User: The binder covers a patch of strands and adjoining loops on a copper-binding protein from Leptospirillum, possibly one domain of a larger chain.

The target is: MGDMNGMSGMSSGTGSAPASVGHGKGVVKSVDTAAGTVTIAHGPIKAFGWKGMTMAFAVKHRSDLSALKKGEHVRFDVIQDTQGPVITKIEELP

The starting minibinder is: SYLRRLIRRLRRATSAEERRDLMMQIIHRLRFLSRVAPGRKRRAFRRIYRRYVKKNYRRYYRENYEDLPPEVREFLNALERALN

How do they meet?

Advisor: The binder's second helix lies across target Trp50, Met53 to Met55, and Gln80 to Thr82, with further contacts from its first and fourth helices. Every structure and effect here comes from comparing computer predictions, not from measurement. Each mutant is built on, and judged against, the incumbent, the best design so far.

User: Binder Arg29 hydrogen-bonds to the backbone of target Asp81 and Thr82. What does R29P do?

Advisor: The mutant ranks far lower, and no reliable binding arrangement emerges. Proline cannot donate those hydrogen bonds and probably also distorts the helix.

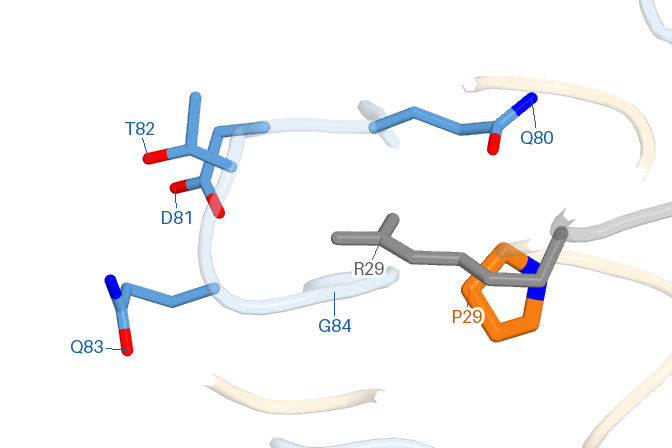
R29P near target Gln80 to Gly84, with the old side chain gray, the new one orange and target residues blue. Throughout, dashed lines are the polar contacts of just the one model drawn; the text counts only contacts that most of the models share.

User: Tyr57, in the binder's fourth helix, only grazes target Gly49. What about Y57L?

Advisor: Predicted affinity is lower. Leucine makes no lasting target contact, the binder moves, and its Tyr61 leaves target Lys51. The tyrosine may help position this helix.

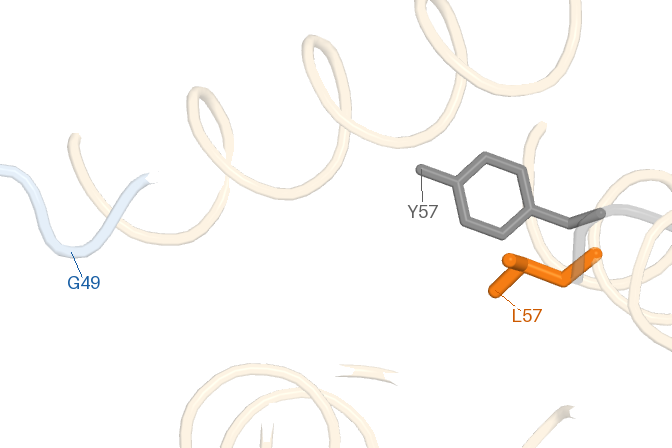
Y57L beside target Gly49.

User: Binder Phe32 rests against target Gln80. How does F32N fare?

Advisor: It is predicted to destabilize the complex severely. Asparagine only brushes Gln80 and the binder repositions, suggesting that a small polar group cannot replace the ring's broad surface.

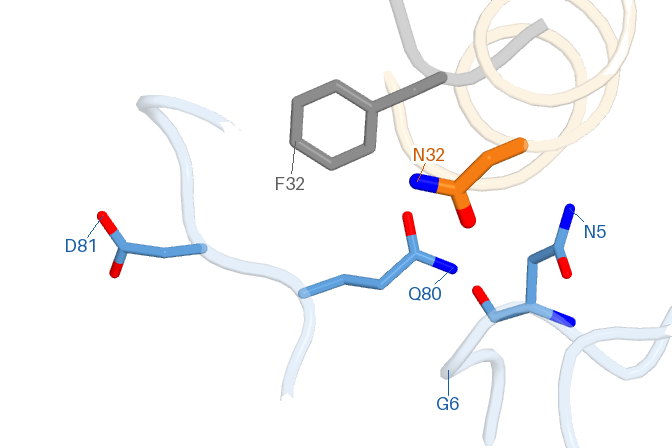
F32N with target Gln80, Asp81, Asn5 and Gly6.

User: Binder Asp21 touches target Met53 and Thr54 and hydrogen-bonds to the Thr54 backbone. And D21R?

Advisor: That ranks much lower. Arginine still touches Thr54 but loses the hydrogen bond and the Met53 contact. The strand's backbone may need an acceptor, which arginine's side chain lacks.

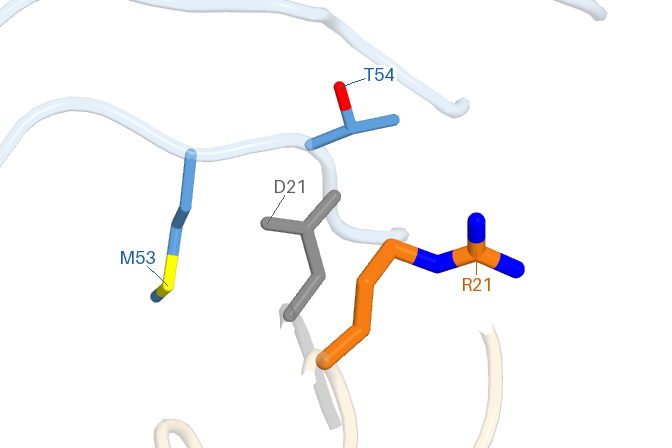
D21R beside target Met53 and Thr54.

User: Binder Gln25 nestles against target Met53 and Met55. What happens with Q25R?

Advisor: Predicted affinity is far lower, and the binder has no dependable placement. A longer, charged side chain probably fits poorly against two nonpolar methionines.

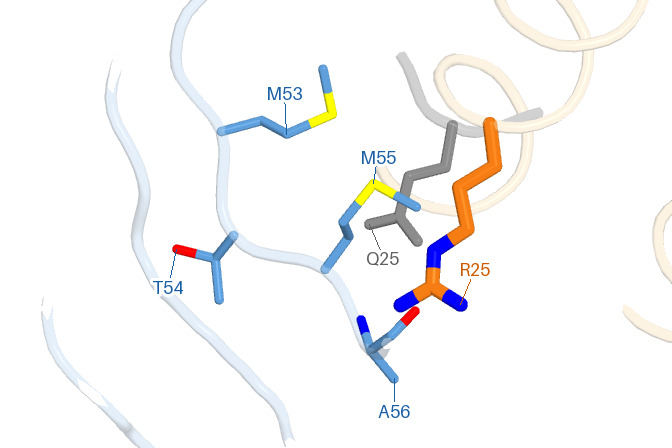
Q25R along target Met53 to Ala56.

User: What if F32I changes the binder side chain resting on target Gln80?

Advisor: The mutant ranks far lower. Isoleucine still contacts Gln80, but the binder settles differently, bringing its Met24 against target Met53. Being hydrophobic seems insufficient, and a flat ring may matter.

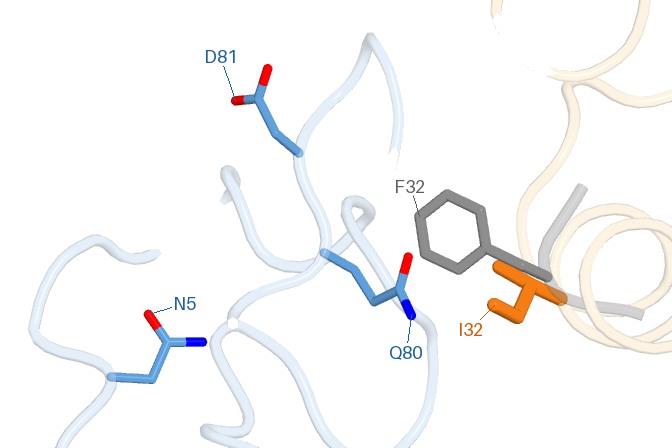
F32I with target Gln80, Asp81 and Asn5.

User: How does D21L do, replacing the aspartate bonded to target Thr54?

Advisor: It is predicted to destabilize the complex greatly, and no convincing pose remains. Leucine is close to aspartate in shape but cannot hydrogen-bond, which again points to the need for an acceptor.

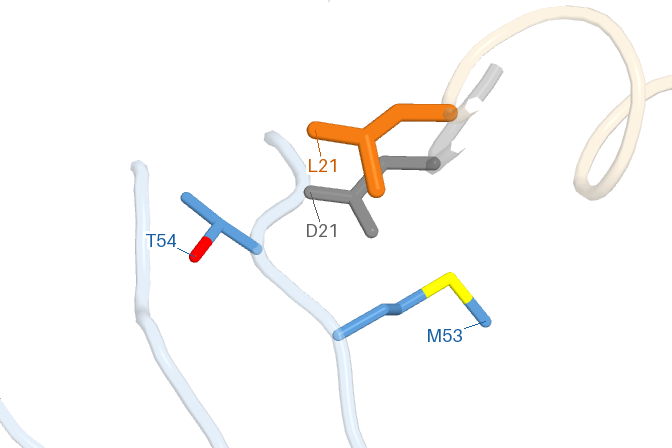
D21L beside target Met53 and Thr54.

User: Binder His28 lies against target Trp50. What comes of H28Y?

Advisor: It ranks higher and becomes the incumbent. Tyrosine keeps the Trp50 contact, adds one with target Met53 and hydrogen-bonds to the backbone of target Lys51. Binder Met24 also meets Met53. The larger ring probably fills the site better while carrying a hydroxyl within reach of the loop.

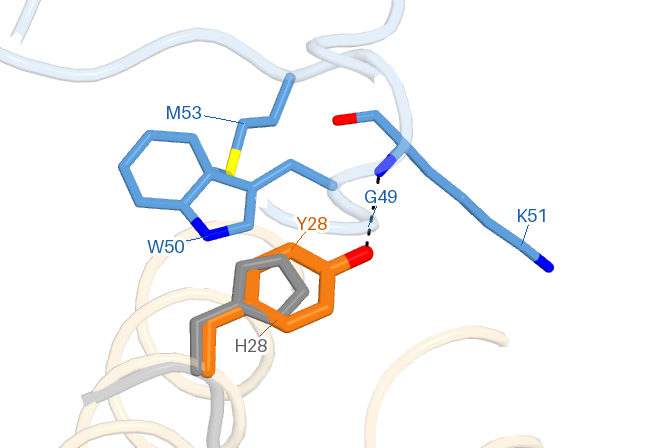
H28Y among target Gly49, Trp50, Lys51 and Met53.

User: Tyr2, in the binder's first helix, covers target Gln83, Gly84 and Pro85. With H28Y in place, what does Y2V do?

Advisor: Predicted affinity is much lower. Valine retains Gly84 and Pro85 but misses Gln83. The binder shifts, its Phe32 meets target Asp81, and its Arg31 loses the incumbent's hydrogen bonds to the backbone of target Phe48 and Gly49. Tyrosine's broad ring may steady the whole binder from this edge.

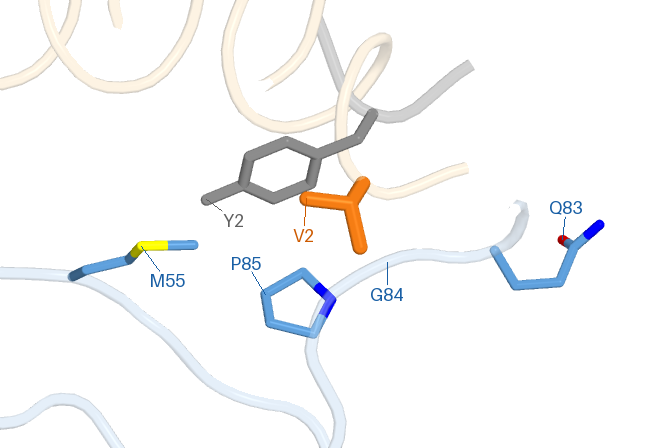
Y2V near target Gln83, Gly84, Pro85 and Met55.

User: Does Q25R, at the glutamine touching target Met53 and Met55, behave differently on this incumbent?

Advisor: No, it again ranks far lower, without a trustworthy pose. The nearby tyrosine does not appear to offset arginine's likely mismatch with the methionines.

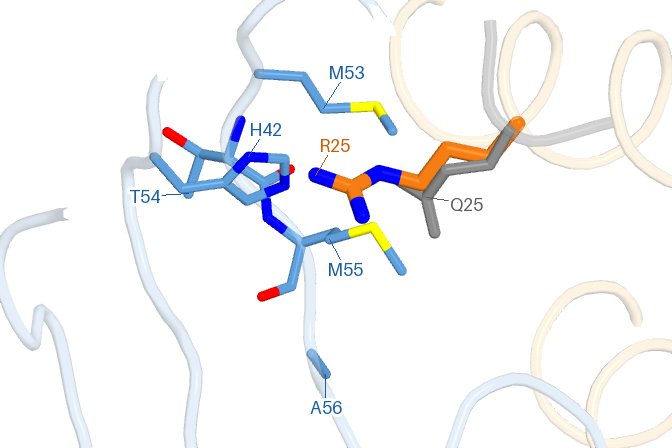
Q25R, laid onto the incumbent's pose, near target His42 and Met53 to Ala56.

User: Binder Tyr28 touches target Trp50 and Met53 and bonds to the Lys51 backbone. What about Y28Q?

Advisor: A large destabilization of the complex is predicted. Glutamine touches and hydrogen-bonds to Trp50 but gives up Met53 and Lys51. Binder Arg31 loses both backbone bonds, while Phe32 picks up target Asp81. A flexible amide apparently cannot stand in for the ring.

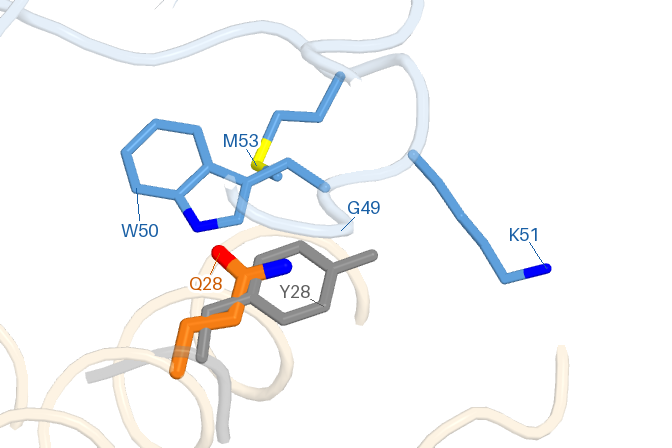
Y28Q among target Gly49, Trp50, Lys51 and Met53.

User: And F32W, at the binder phenylalanine against target Gln80?

Advisor: It ranks about the same, so the incumbent keeps Phe32. Tryptophan maintains the Gln80 contact, with some movement of the binder. Alongside asparagine and isoleucine, this suggests that an aromatic face matters, while extra size adds little.

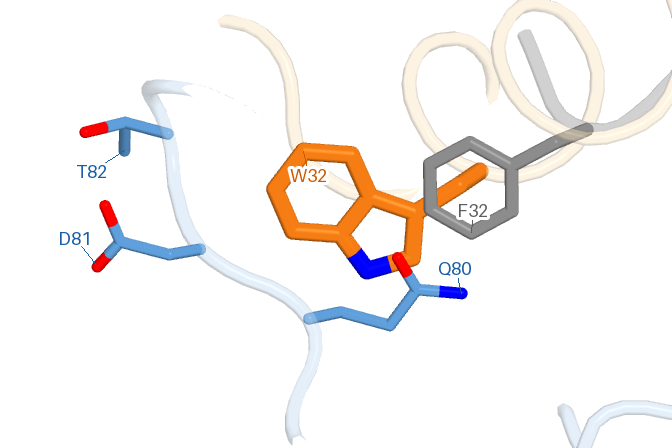
F32W beside target Gln80, Asp81 and Thr82.

User: In the incumbent, binder Asp21 still bonds to the backbone of target Thr54. What does D21Q give?

Advisor: Predicted affinity is essentially unchanged, and Asp21 stays. Glutamine preserves the hydrogen bond and lies against target Met53 and Thr54. Its amide oxygen can act as an acceptor, so negative charge seems dispensable.

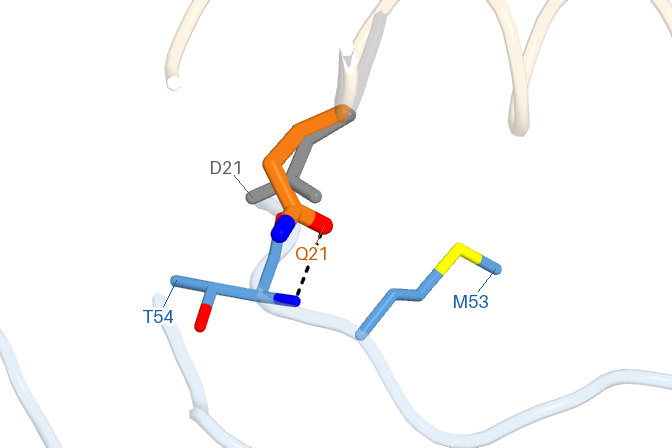
D21Q beside target Met53 and Thr54, with the old binder laid onto the new pose.

User: How about D21K, at that same partner of target Thr54?

Advisor: This mutant ranks far lower and has no credible docking position. Like arginine and leucine, lysine offers no side-chain acceptor, and its charge may also be unwelcome near target Lys51.

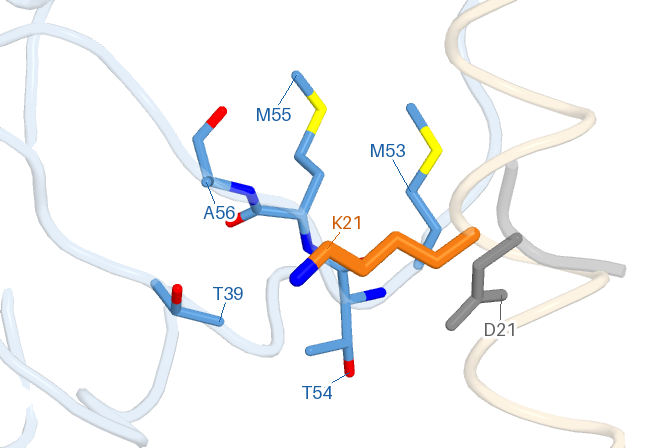
D21K, laid onto the incumbent's pose, near target Thr39 and Met53 to Ala56.

User: Arg62, in the binder's fourth helix, has no persistent contact with the target. What is the effect of R62L?

Advisor: The ranking hardly changes, and Arg62 is kept. The binder moves, but leucine also stays clear of the target, which probably explains the indifference.

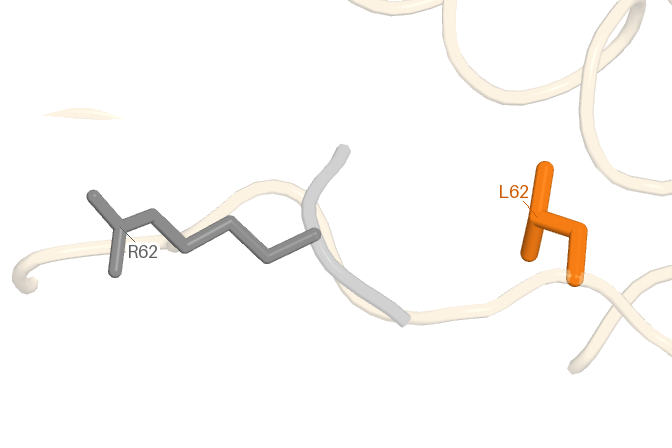
R62L, with the old binder laid onto the new pose and no target residue close enough to draw.

User: Binder Tyr61 only skims target Lys51 in the incumbent. What does Y61S do?

Advisor: It is predicted to stabilize the complex, making this the new incumbent. Serine has no lasting target contact, while binder Met24 switches from target Met53 to Lys51. Removing the ring may free room around Lys51, though the contacts do not clearly explain the gain.

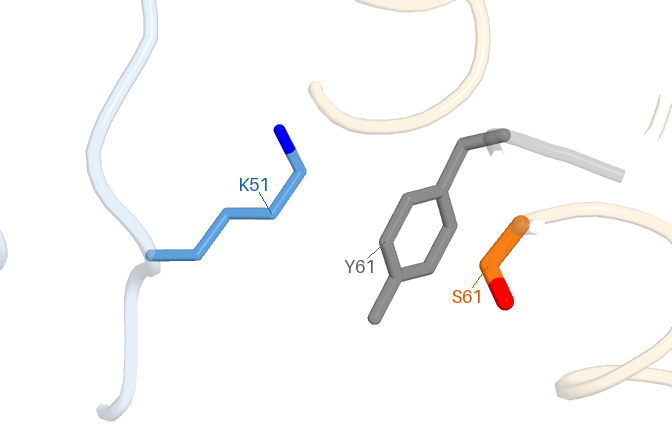
Y61S near target Lys51.

User: Which design comes out best overall?

Advisor: The one carrying H28Y+Y61S, which ranks higher than the start and has a confidently predicted interface.

Its sequence is: SYLRRLIRRLRRATSAEERRDLMMQIIYRLRFLSRVAPGRKRRAFRRIYRRYVKKNYRRYSRENYEDLPPEVREFLNALERALN

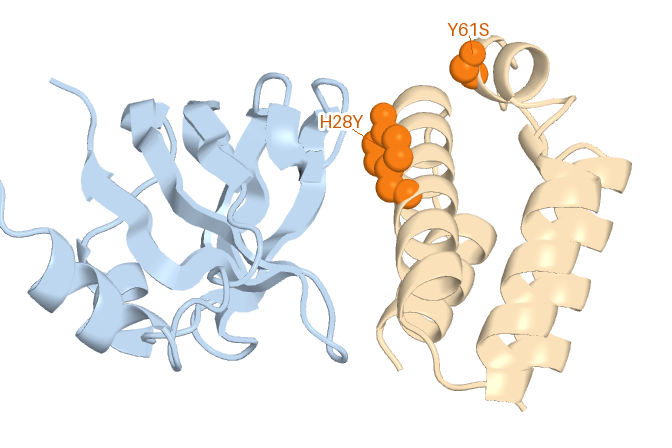
The whole final complex, with the target pale blue, the binder pale orange and the side chains that differ from the start as orange spheres.

User: What does this target want from a binder?

Advisor: The predictions favor three aromatic contacts. Binder Tyr28 lies against target Trp50 and Met53 and bonds to the Lys51 backbone. Binder Tyr2 covers target Gln83 to Pro85, and phenylalanine or tryptophan at binder position 32 rests on target Gln80.

They also favor hydrogen bonds to the target's backbone. Binder position 21 appears to need an acceptor for target Thr54. Glutamine serves about as well as aspartate, although Asp21 also forms a salt bridge with target Lys51 in the final model. Binder Arg29 bonds to target Asp81 and Thr82, and binder Arg31 to target Phe48 and Gly49, but Arg29 is tested only against proline and Arg31 is never mutated.

Elsewhere on the binder, the predictions favor neutral Gln25 against the target's methionines, tyrosine over leucine at 57, and serine over tyrosine at 61. They argue against arginine, lysine or leucine at 21, arginine at 25, proline at 29, and smaller, nonaromatic side chains at 2, 28 and 32.